Shaping a minibinder against a DUF7344 domain-containing protein

A methionine at the very start of the target, a DUF7344 domain-containing protein, sits beside a largely hydrophobic stretch of helical surface. The binder, a 63-residue minibinder, lays its third helix along that surface and brings its first helix up to a neighbouring patch of arginines. All structures and outcomes here come from a computational model, and none has been tested experimentally.

The target sequence is MQYLVWRVGHAETPIERDPLAAALAAWYRDELGKESADEHQMAVMLHHVLLPKLEDADLIDRTPAGISPTQLTEQVVPVLRGRFDGGSYDRNDGGTS

The starting binder is SPAEDRRNAEALDRLGETYRRTKSEDASLRVVERDLPGTDPRVQRALVRMIVAFIEVEEALAQ

Each step mutates the baseline, meaning the best design so far, and is judged against it. Mutated positions always belong to the binder.

We begin with A to V at position 9 and E to F at position 56. A9 only grazes target G82 and R83, while E56 forms a salt bridge with target K53. The pair is predicted to improve binding and becomes the baseline. V9 now rests against G82 and R83, and F56 lies along target V49 and K53. Added nonpolar contact probably outweighs the lost salt bridge, though we cannot divide the credit.

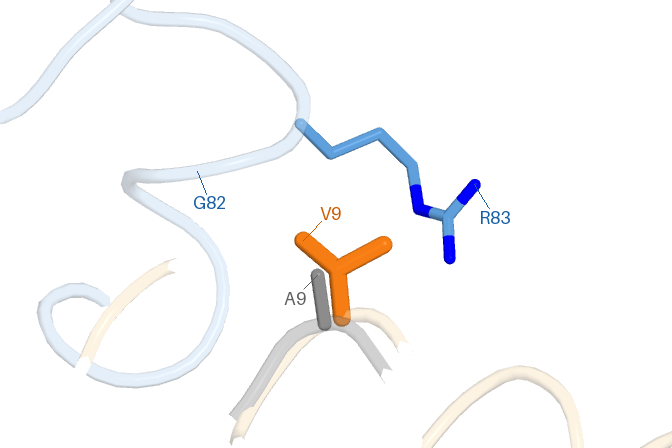
A to V at position 9 beside target G82 and R83, with the old side chain gray, the new one orange and target residues blue. In every panel, a dashed line is a polar contact in that particular model; the text follows the consensus of the predictions, so the two can differ.

Next come R to L at position 42 and M to A at position 50. R42 now only brushes target L72, and M50 reaches target V5 and L59. Predicted affinity is lower, so both are dropped. L42 is just as peripheral, while A50 touches only target M1, and binder L47 and I51 lose their contacts. Alanine likely leaves this hydrophobic hollow underfilled.

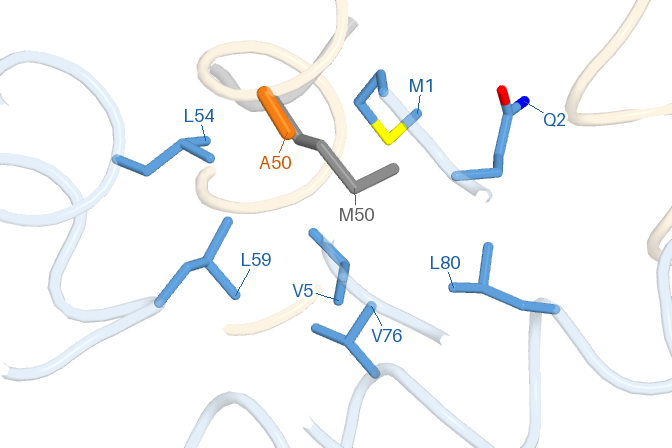
M to A at position 50, among target M1, V5 and L59.

The third step makes N to F at position 8 and F to Y at position 54. N8 touches target V79, and F54 nestles among target M1, Q2, L50 and L54. Predicted binding is much weaker, and the baseline stands. F8 still meets V79, but Y54 leaves the leucines for target Y28 and L32, and binder D5 loses its salt bridge to target R81. The added hydroxyl may suit the leucine pocket poorly, or the bulk at position 8 may disturb the first helix.

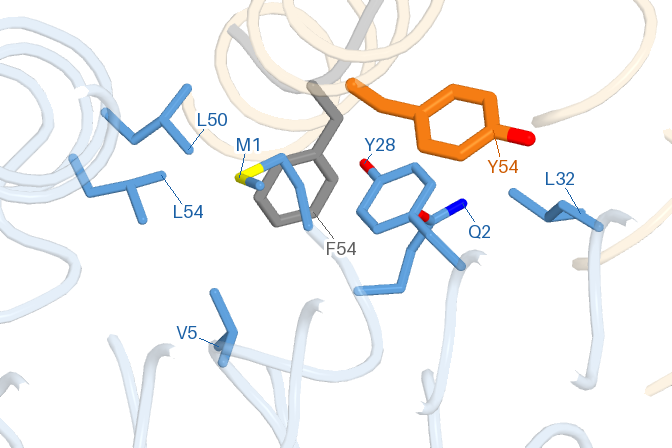
F to Y at position 54, with target M1, Y28, L32, L50 and L54.

Then we have D to H at position 5 and V to D at position 9. D5 touches target R81 and G82 and pairs with the arginine's charge; V9 leans on target G82 and R83. This is predicted to impair binding and is discarded. H5 stays in contact without the salt bridge, and D9 makes a new one to R83, along with a backbone hydrogen bond. The new charge pair apparently cannot repay the old one plus the valine's packing.

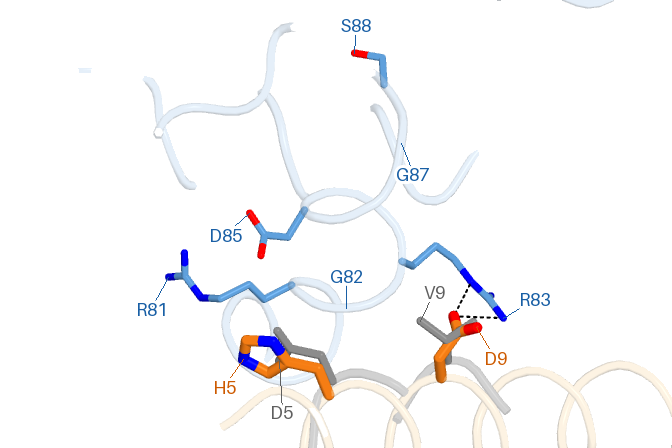
D to H at position 5 and V to D at position 9, near target R81, G82 and R83.

Step five combines R to V at position 49 with M to I at position 50. R49 lies against target A57, and M50 against target V5 and L59. Predicted affinity is about the same, and the baseline is retained. V49 keeps A57, and I50 adds target M1 and Q2 to the methionine's partners. Binder L12 and L47 lose contact with target V79 and V76, respectively, so gains and losses may cancel.

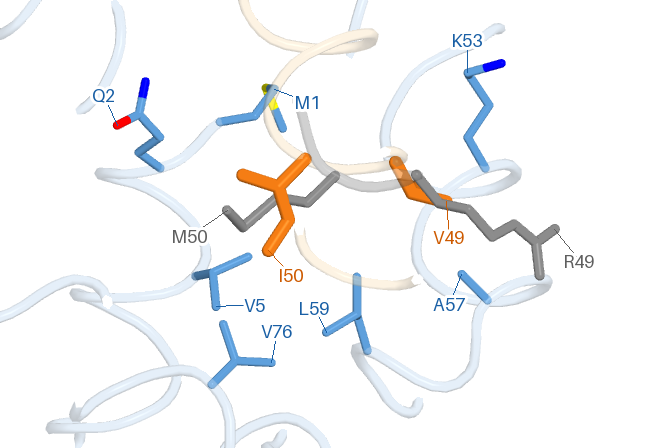
M to I at position 50 and R to V at position 49, with target M1, V5, A57 and L59.

Near the binder's N terminus, we take S to P at position 1 and D to E at position 5. S1 skims target R81, with which D5 has its salt bridge. These mutations are predicted to be harmful and are not kept. P1 has no stable partner, and E5 loses the salt bridge while approaching target D85. The longer acid seems to trade attraction for repulsion.

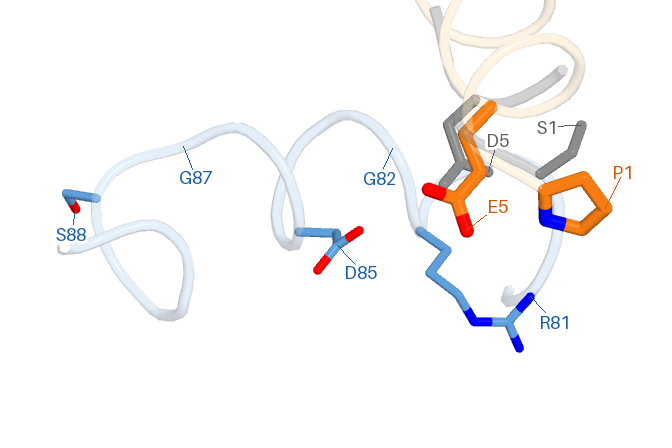
D to E at position 5 and S to P at position 1, near target R81, G82 and D85.

Step seven pairs D to E at position 5 with A to L at position 46. D5 is paired with target R81, and A46 sits against target L59 and L72. The combination is predicted to weaken binding greatly, so it is set aside. The salt bridge goes again. L46 extends to target V76, while binder M50 loses target V5, which suggests that leucine crowds a spot sized for alanine.

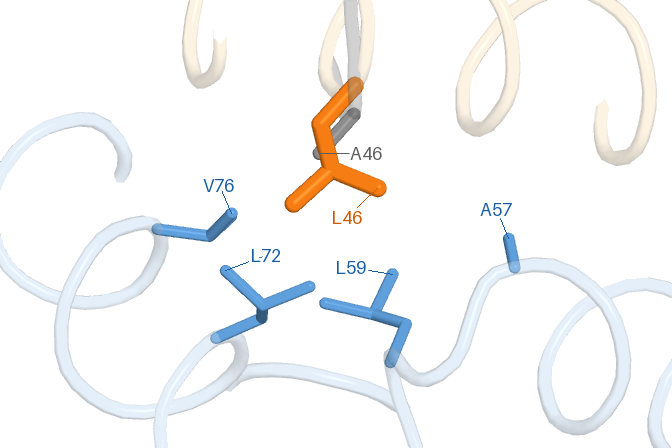
A to L at position 46, among target L59, L72 and V76.

Now come R to Q at position 42 and A to L at position 60, whose old side chains only graze target L72 and M45, respectively. The pair is predicted to be harmless but no real help, leaving the baseline unchanged. Q42 settles against L72 and L60 against M45. Firmer contact at these edges appears to count for little.

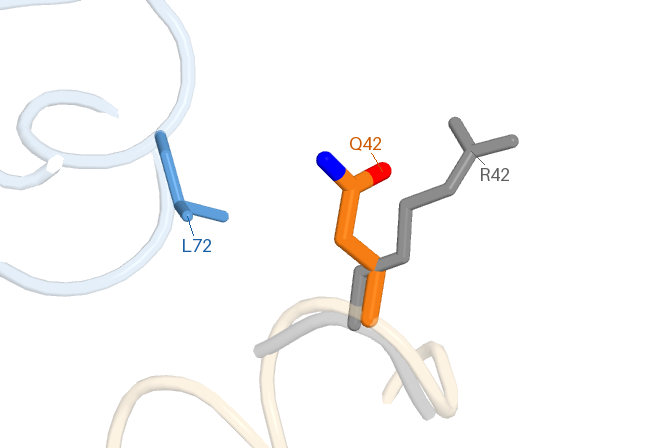
R to Q at position 42, beside target L72.

Step nine brings A to P at position 3 and F to H at position 54. A3 has no lasting target contact, while F54 occupies the pocket of target M1, Q2, L50 and L54. Predicted binding is stronger, and this becomes the baseline. P3 also stays off the target. H54 touches target M1, W27 and Y28, and hydrogen bonds to Y28 and the M1 backbone, while binder M50 shifts toward target M1, Q2 and L80. Tyrosine also turned toward Y28, but without these bonds, so the small polar ring plausibly fits better. The proline may contribute too.

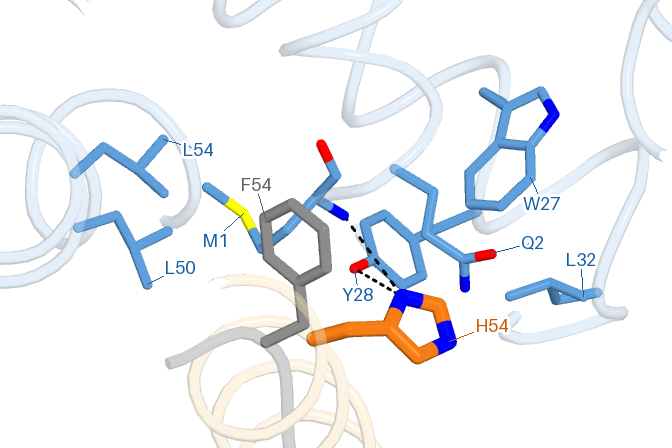
F to H at position 54, with target M1, W27 and Y28.

The next step makes D to N at position 5, F to V at position 56, E to Q at position 58 and L to T at position 61. D5 pairs with target R81, and F56 now covers target V49 and L50. E58 brushes target Y28, L32 and K34, while L61 meets Y28, K34 and A37 and makes a backbone hydrogen bond with target S36. The set is predicted to impair binding and is rejected. The binder shifts, N5 lacks the salt bridge, V56 and Q58 hold no stable contacts, and T61 just reaches target M45. Smaller side chains probably loosen this end of the third helix.

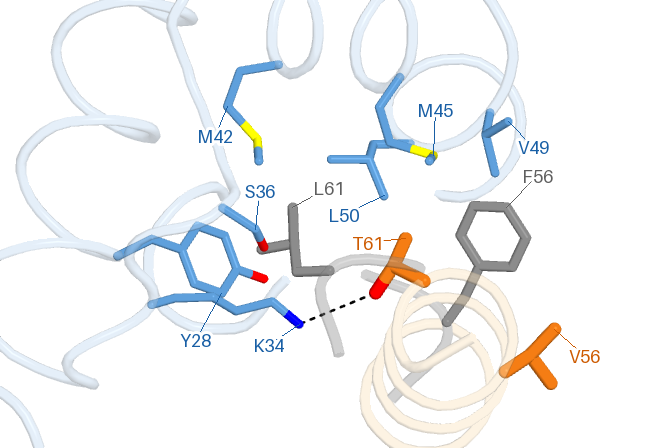
L to T at position 61 and F to V at position 56, with target Y28, K34, M45, V49 and L50.

We then try V to L at position 9 and M to F at position 50. V9 touches target G82 and R83; M50 lies among target M1, Q2, V5 and L80. Predicted affinity is far lower, and neither is carried forward. L9 loses G82, F50 loses L80, and binder H54 gives up W27 and its bond to M1. A rigid ring may be too bulky for this hollow, though the leucine could share the blame.

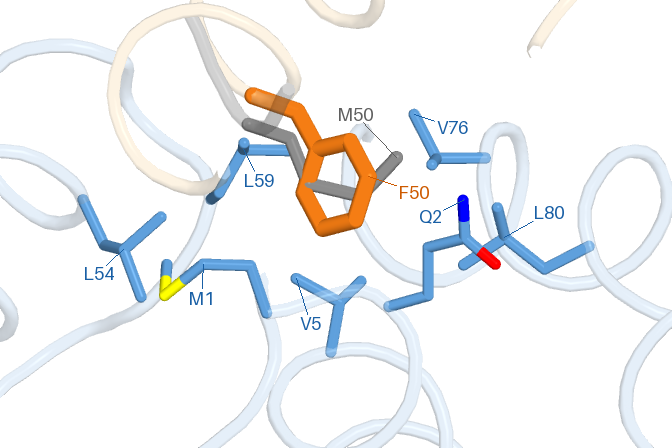
M to F at position 50, among target M1, Q2, V5 and L80.

Step twelve is E to D at position 58 and L to F at position 61. E58 is only loosely near target Y28, L32 and K34, and L61 rests against target Y28, K34 and A37. Predicted binding is essentially unchanged, so the baseline stays. D58 forms a salt bridge with K34, and F61 leaves Y28 to spread across target Q41, M42 and M45. The contacts do not explain why this richer interface brings no gain.

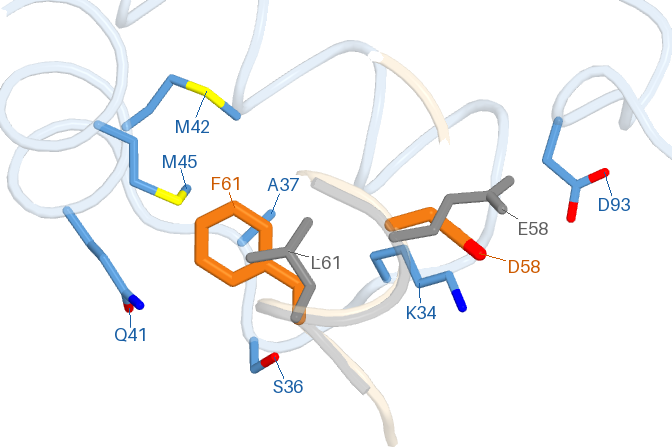
L to F at position 61 and E to D at position 58, with target K34, Q41, M42 and M45.

Then come N to M at position 8, L to I at position 47, M to I at position 50 and F to L at position 56. N8 and L47 both touch target V79, M50 fills the hollow by target V5, and F56 covers target V49 and L50. Together they are predicted to weaken binding, and are dropped. M8 adds target R83 and I50 adds target L59, but I47 nearly loses V79 and L56 moves to target K53. Binder D5 and D13 both lose their salt bridges, a likely cost that no single mutation can be blamed for.

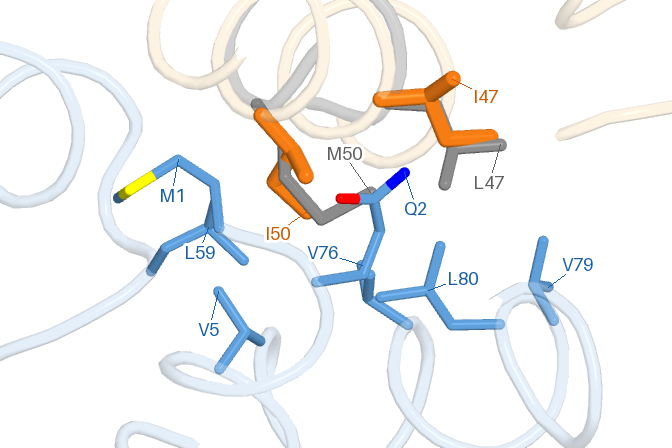
M to I at position 50 and L to I at position 47, with target V5, L59, V79 and L80.

Step fourteen makes D to N at position 13 and H to F at position 54. D13 has a salt bridge with target R83, and H54 hydrogen bonds to target M1 and Y28. Predicted binding is weaker, and the baseline holds. N13 keeps only a hydrogen bond to R83, and F54 returns to target L50 and L54 without the histidine's bonds. This fits a preference for histidine, although the lost charge could also account for it.

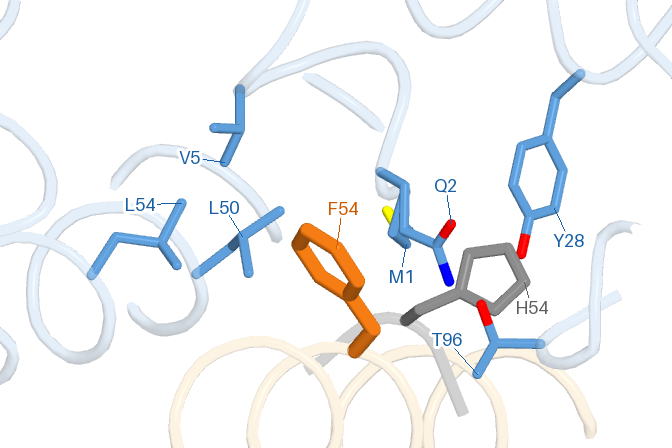
H to F at position 54, with target M1, Y28, L50 and L54.

Next are V to H at position 9, D to E at position 13, R to W at position 49 and I to Q at position 51. V9 touches target G82 and R83, D13 pairs with R83, R49 meets target A57, and I51 meets target Q2. The set is predicted to be harmful and is discarded. W49 spreads over target K53, L54 and L59, but H9 and E13 both let go of R83, and Q51 only skims Q2. Releasing the arginine probably costs more than the tryptophan offers.

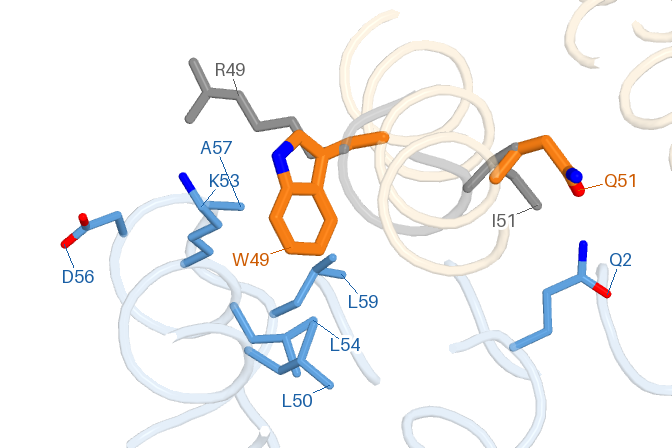
R to W at position 49 and I to Q at position 51, with target Q2, K53, L54 and L59.

Step sixteen takes R to A at position 20, M to L at position 50, I to V at position 51 and A to L at position 53. R20 has no stable target contact, M50 sits among target M1, Q2, V5 and L80, I51 touches Q2, and A53 touches M1. The set is predicted to strengthen binding and is adopted. A20 stays clear, V51 eases away from Q2, and L50 exchanges L80 for target L59. Binder L53 now fills the space among target M1, L50, K53 and L54, and binder E58 gains a salt bridge with target K34. H54 loses W27 and its bond to M1, so that bond looks dispensable. Filling the leucine pocket that the phenylalanine vacated is an attractive explanation, though not isolated here.

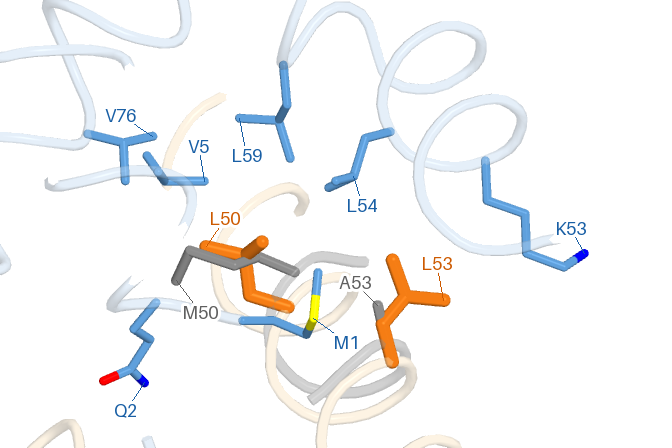
M to L at position 50 and A to L at position 53, with target M1, V5, K53, L54 and L59.

We follow with D to I at position 13 and L to R at position 53. D13 pairs with target R83, and L53 lies among target M1, L50, K53 and L54. Predicted affinity is much lower, and both are dropped. I13 finds no stable partner, and R53 retains only M1. Probably the lost salt bridge compounds the problem of placing a positive charge beside leucines and a lysine.

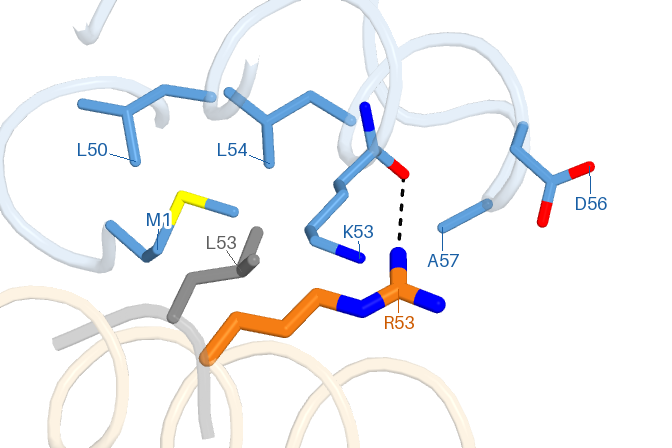
L to R at position 53, with target M1, L50, K53 and L54.

The best design overall is the one from step sixteen, carrying P3, V9, A20, L50, V51, L53, H54 and F56. Its predicted binding is far stronger than that of the start, and its interface is modelled with confidence.

Its sequence is SPPEDRRNVEALDRLGETYARTKSEDASLRVVERDLPGTDPRVQRALVRLVVLHIFVEEALAQ

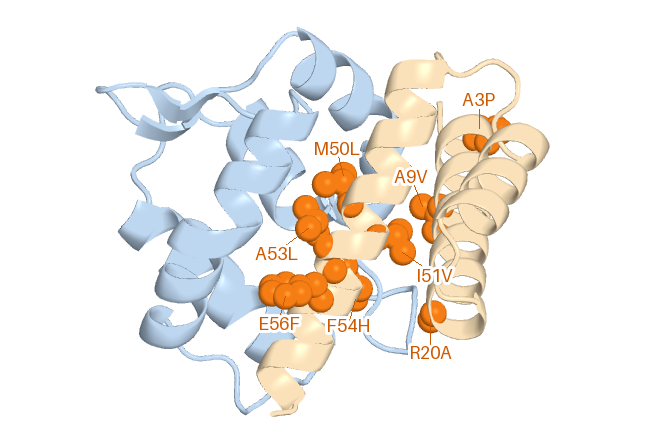
The final complex, with the target pale blue, the binder pale orange and side chains that differ from the start as orange spheres.

For this target, the predictions favor a closely fitted hydrophobic third helix, bearing in mind that the mutations were always tested in groups. That means a small alanine at binder position 46 against target L59 and L72, and leucine at 47 against target V79. Position 50 suits a medium aliphatic side chain over target V5, and 53 a leucine reaching target L50 and L54. Histidine at 54 supplies a hydrogen bond to target Y28, phenylalanine at 56 covers target V49 and L50, and a large hydrophobic residue at 61 meets target K34 and A37, with an acid at 58 pairing with that lysine.

On the first helix, the predictions favor aspartates at 5 and 13 for target R81 and R83, with a compact valine at 9 between them. Every step that replaces either aspartate, even with glutamate, lowers predicted affinity. They also argue against leucine at 46, alanine or phenylalanine at 50, arginine at 53, tyrosine at 54, and smaller side chains at 56 and 61. Extra contact at the edges, around positions 42 and 60, brings no predicted gain.